Designing a minibinder against a Flavobacteriaceae helix-turn-helix protein

The target is a helix-turn-helix domain-containing protein from Flavobacteriaceae, possibly a single domain of it.

Target sequence: MSESFSLELKNKLEHLMSSEKLYLRHELRLDDIAELLDISRHHASQVINENFNLNFYDFVNAYRIEEAKAKLCSGFENSSESISDIAYQCGFNNRVSFYKAFKKITHTTPTEFMIRAA

Starting binder: LEELIRALEDLIRRFKRLRRRVRRRGGGSRRARRIVRRINIIIIILVIARDKLEGALEKQKEKEKENQ

Modelled complex:
């Protein structure tokens, strides 16, 4: 895969992530990315690894955690939201995976982040 | 444990309603903003307490599965 074509796919992927918010889909698979970019599953993995230095799961979780940070700072305006609800709204399937990803990416827990932002 | 979580949910909702009332009646005044900040702190504490209890409930349910 040429560097120019890889960069084209990177830009298209970034656009799809932001415009369609693919990262909010609980069942998002690498195959779905490959289909949207009209490339093989192997090439989709290669585009992500080469351009972002992340595997598929860490790439998706980076977007999810940015969304979660925004909601943690302002999400308590709604009467029904909890930390678990925010995790679910951001595409995570359970509290444990959310806490693990949040700590890995931000180096702090969601509760520590909330305390500092208050 | 589940009863405590529900009680915290109710308290959070009550403080959110109080916050809305203070904002509505206070018209953006300095006093109203100060009261809202205090309510926000209370809500944050209650949310964190609820999260800890939810974690404890998850662990309790895992132990029950291991003993089955």

All structures and outcomes here are computed predictions, and none has been tested by experiment.

Round 1. Problem: How does V47I, in the binder's second helix, fare against the starting design? Solution: It scores below the start, which remains the running best. V47 packs against target F76, I83 and M114, while the variant has no reliable pose. This hydrophobic site may lack room for an extra carbon.

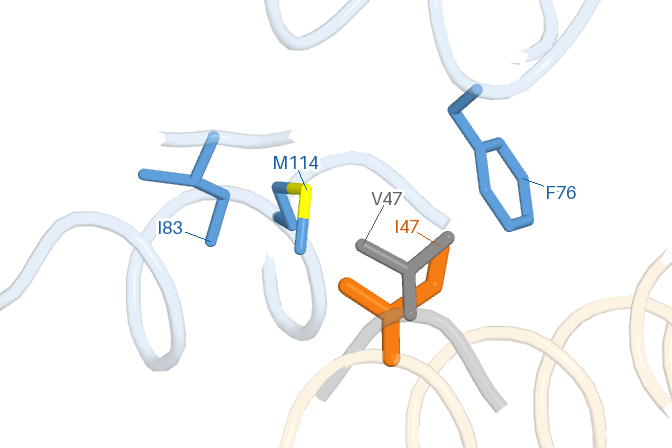
V47I beside target F76, I83 and M114, with the old side chain gray, the new one orange and target residues blue. Only one of the repeated predictions is pictured each time, with dashes for its possible hydrogen bonds; the text counts only contacts that most of the models share.

Round 2. Problem: What does I43L, one turn earlier on that helix, do? Solution: It scores below the running best and is dropped. I43 only grazes target F76, and the leucine variant cannot be placed with confidence. So light a contact does not explain the loss.

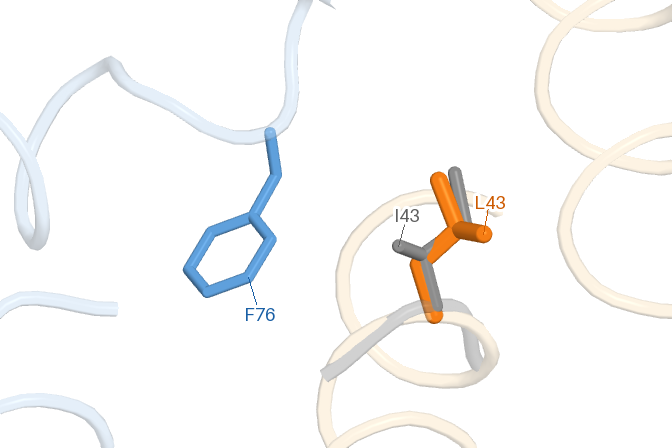
I43L near target F76, with the variant laid onto the earlier pose.

Round 3. Problem: What follows from lengthening an acid in the second helix with D51E? Solution: It scores about level, and D51 stays. The aspartate packs on target I83, hydrogen-bonds to Y99, and meets R95 through both a salt bridge and a backbone hydrogen bond. Glutamate keeps the packing and salt bridge but trades those hydrogen bonds for one to the I83 backbone. The pose shifts, bringing binder N40 and I44 against target G75 while binder K16 loses target N78 and S79. Gains and losses appear to cancel.

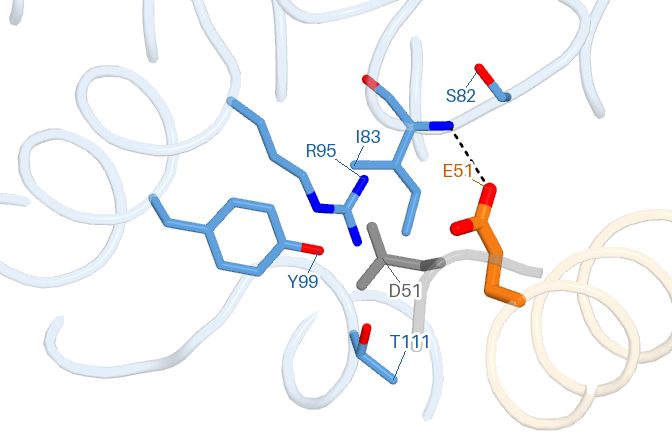
D51E among target S82, I83, R95, Y99 and T111.

Round 4. Problem: How does E54Q, a turn further along, compare? Solution: The edit scores below the running best and is discarded. E54 hydrogen-bonds to target S84, whereas the glutamine variant finds no dependable pose. A neutral amide may be a poorer partner for serine than a carboxylate.

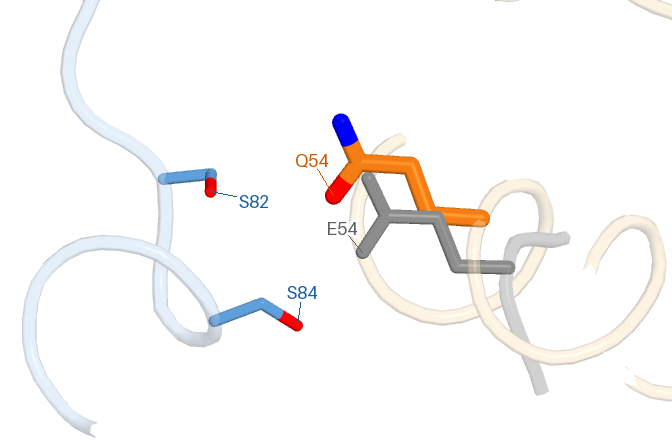
E54Q beside target S82 and S84.

Round 5. Problem: What happens with R19K in the first helix and E58Q in the second? Solution: The pair scores below the running best and is not kept. R19 hydrogen-bonds to the target's F76 backbone and forms a salt bridge with E77, while E58 pairs with target R95. The variant's placement is uncertain. Lysine offers fewer hydrogen-bond donors and glutamine has no charge, so either edit could be responsible.

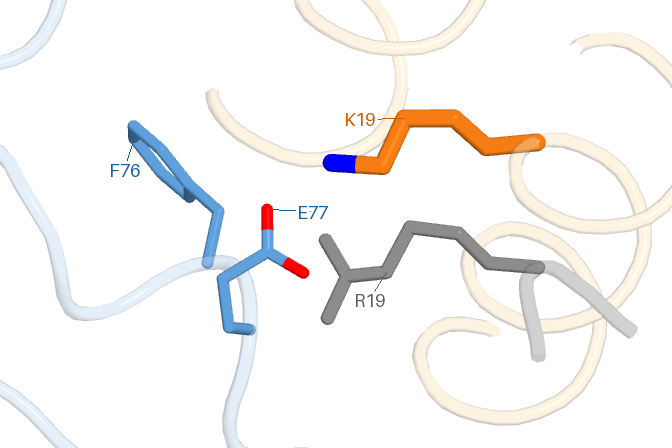
R19K beside target F76 and E77.

Round 6. Problem: What does trimming a first-helix side chain with I12V do? Solution: It scores above the running best and replaces it. I12 has no steady target contact, but V12 packs on target E81. Binder R13 gains packing and a salt bridge there too, although binder E9 now lies near that like charge and K16 stops packing on target F76 and S79. The smaller residue may let the helix settle toward E81.

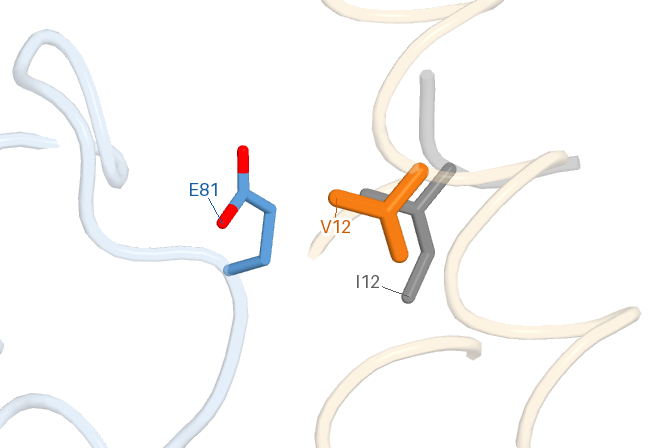
I12V beside target E81.

Round 7. Problem: How does E9Y, a turn earlier in the first helix, perform? Solution: It scores far below the running best, so E9 stays. The glutamate sits near the like charge of target E81, yet the tyrosine variant has no trustworthy pose. The contacts leave this unexplained, since removing a repulsion would ordinarily help.

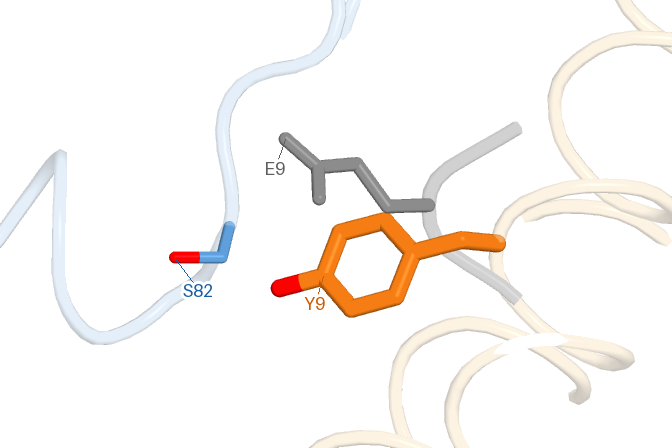
E9Y near target S82.

Round 8. Problem: What comes of E58F in the second helix? Solution: This edit scores below the running best and is dropped. E58 packs against target R95 and forms a salt bridge with it, while phenylalanine packs on target V96 instead. The hydrophobic contact apparently does not repay the lost charge pair.

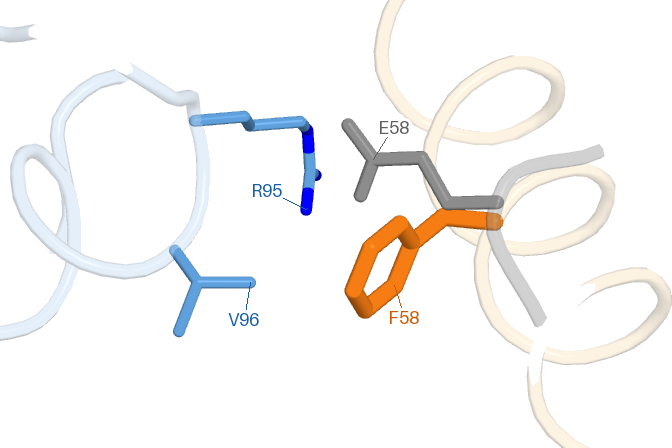
E58F beside target R95 and V96.

Round 9. Problem: How does the flexible side chain of V47M fare? Solution: It scores far below the running best, and valine stays. V47 rests on target F76, I83 and M114, but with methionine no pose is convincing. Together with round 1, this suggests a site that suits a compact side chain.

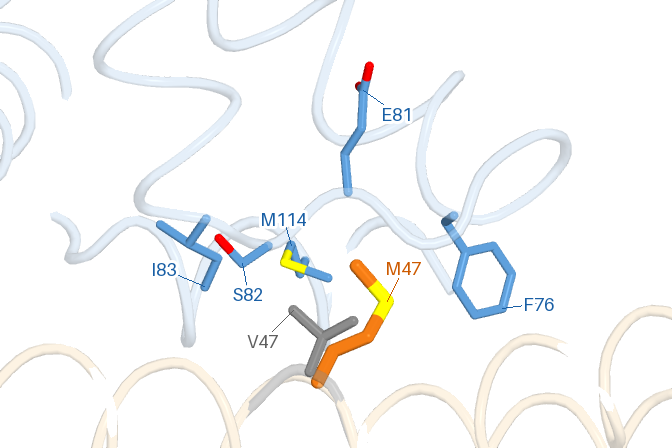
V47M among target F76, E81, S82, I83 and M114.

Round 10. Problem: What is the effect of R50H in the second helix? Solution: Scoring far above the running best, it takes over. R50 hydrogen-bonds to the target's E81 backbone and packs on S82, and histidine keeps only the packing. Binder I48 replaces I44 against target M114, and binder E9 no longer shows the repulsion with target E81. A shorter, mostly neutral residue may seat the helices better, though the contacts hardly account for so large a gain.

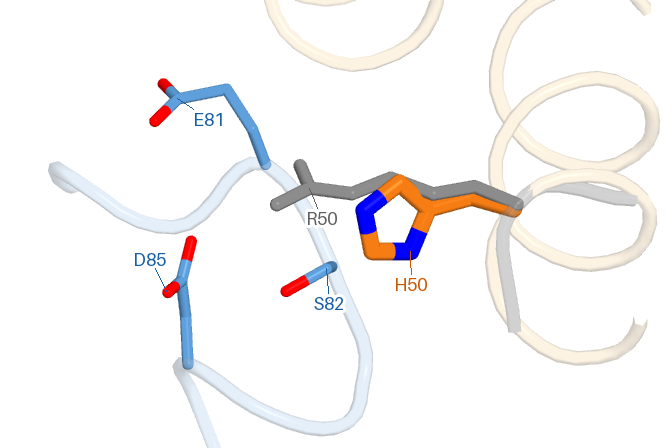
R50H beside target E81, S82 and D85.

Round 11. Problem: What do E9Y in the first helix and I44L in the second do together? Solution: They score above the running best, and both are carried forward. E9 only packs on target E81, whereas Y9 hydrogen-bonds to E81 and D85 and packs on both and on S82. I44 just brushes target M114 and A118, while L44 packs on M114 in place of binder I48. Binder K16 gains packing on target E81, and R19 a hydrogen bond to the F76 backbone. Neither edit can be credited alone. Given round 7, tyrosine's fit probably depends on H50, L44 or both.

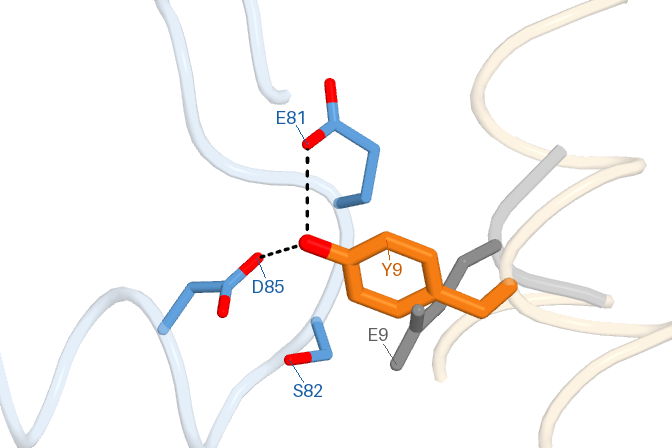
E9Y beside target E81, S82 and D85.

Round 12. Problem: How does R13K in the first helix fare alongside E54I in the second? Solution: The variant scores far below the running best and is discarded. R13 now has only a glancing contact with target E81, while E54 hydrogen-bonds to target S84. No reliable pose emerges. Isolating the cause is not possible here, but isoleucine cannot make the bond to S84.

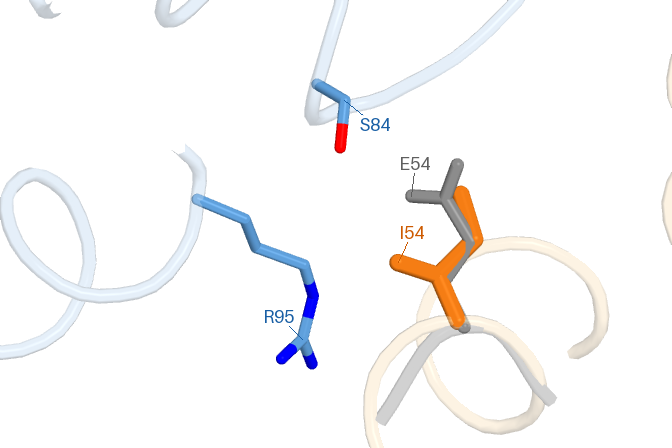
E54I near target S84 and R95, with the variant laid onto the earlier pose.

Round 13. Problem: What results from L44R with D51E, both in the second helix? Solution: Together they score far below the running best, and neither is kept. L44 packs on target M114. D51 packs on target I83, Y99 and T111 and holds its polar links to R95 and Y99. The variant's pose is uncertain. Since D51E was tolerated in round 3, a charge against M114 is the likelier cause, though the design has changed since then.

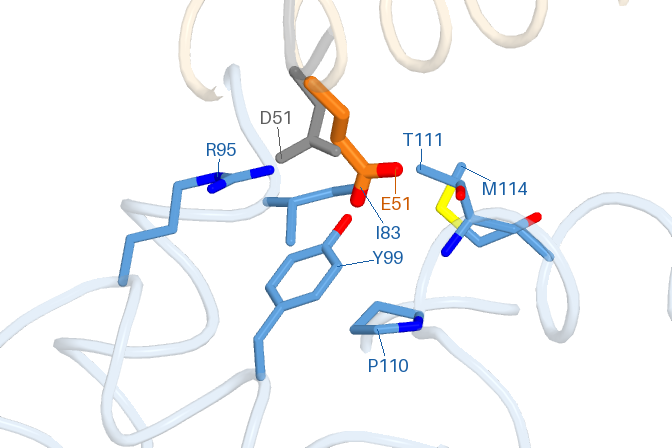
D51E among target I83, R95, Y99, P110, T111 and M114, with the variant laid onto the earlier pose.

Round 14. Problem: How do R13K and R23K, both in the first helix, compare? Solution: They score about even with the running best, which is retained. K13 packs on target E81, which R13 only skims, and K23 preserves the salt bridge to target E77. Either basic residue seems to serve, which points to E54I as the main trouble in round 12.

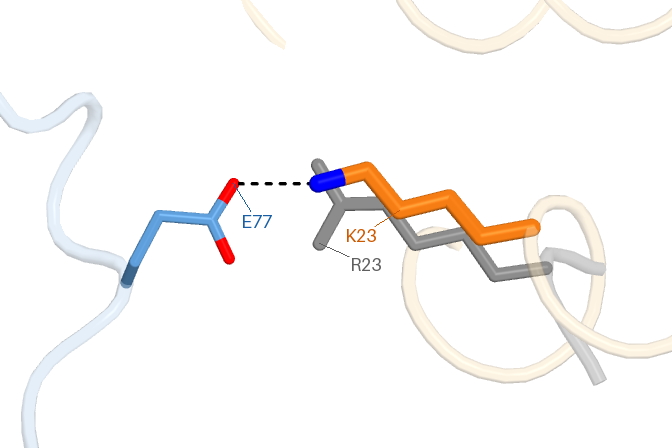
R23K beside target E77.

Round 15. Problem: What happens when R13N is combined with E54Y? Solution: The combination scores far below the running best and is dropped. It replaces R13, at the edge of target E81, and E54, the partner of target S84, and gives no dependable pose. The edits are not separated, but every variant lacking E54 has lost ground, suggesting that its carboxylate matters.

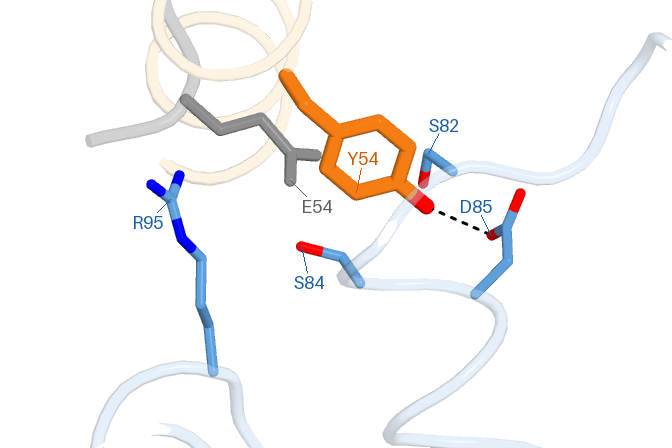
E54Y among target S82, S84, D85 and R95.

Round 16. Problem: How does E58I in the second helix fare? Solution: It scores far below the running best, so E58 stays. Glutamate packs on target R95 and pairs with its charge, while the isoleucine variant cannot be placed reliably. As in rounds 5 and 8, losing the salt bridge is a plausible cause.

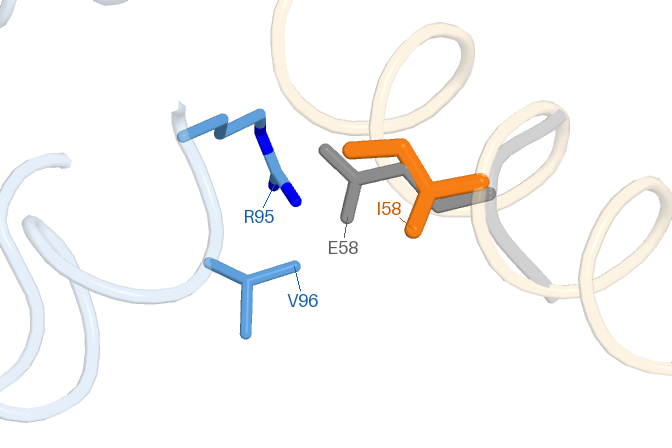
E58I near target R95 and V96, with the variant laid onto the earlier pose.

The overall best is the design from round 11, carrying E9Y, I12V, I44L and R50H. It scores far above the start, and its interface is predicted with confidence.

Final binder: LEELIRALYDLVRRFKRLRRRVRRRGGGSRRARRIVRRINIIILILVIAHDKLEGALEKQKEKEKENQ

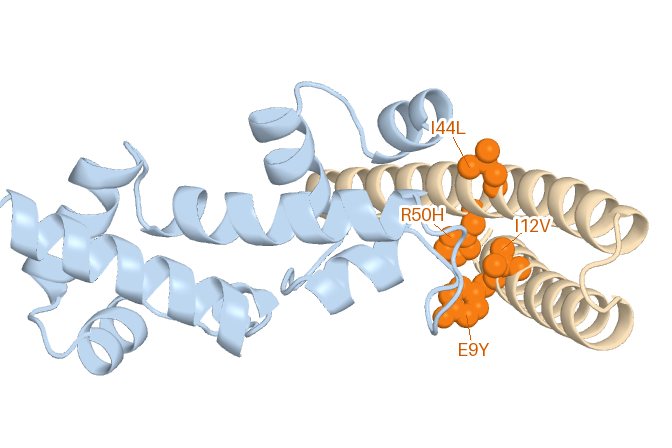
The whole final complex, with the target pale blue, the binder pale orange and side chains that differ from the start as orange spheres.

Against the target's hydrophobic patch of F76, I83, M114 and I115, the predictions favor aliphatic side chains on the binder's second helix: I43, L44, a compact V47 and I48. Further along, they favor acids, with binder D51 meeting target R95 and Y99, E54 meeting S84, and E58 meeting R95. Histidine is preferred to arginine at binder position 50, although it has no steady target contact in the final model.

On the first helix, the predictions favor basic residues facing the target's acidic loop. Binder K16 pairs with target E81, R19 and R23 pair with E77, and K16 and R19 also bond to the loop's backbone. Lysine appears acceptable at binder positions 13 and 23. A small V12 suits target E81, and Y9 reaches E81 and D85, though it is favored only in the company of H50 and L44.

The predictions weigh against enlarging binder V47, swapping I43 for leucine, removing the acids at positions 54 and 58, and probably placing a charge at position 44.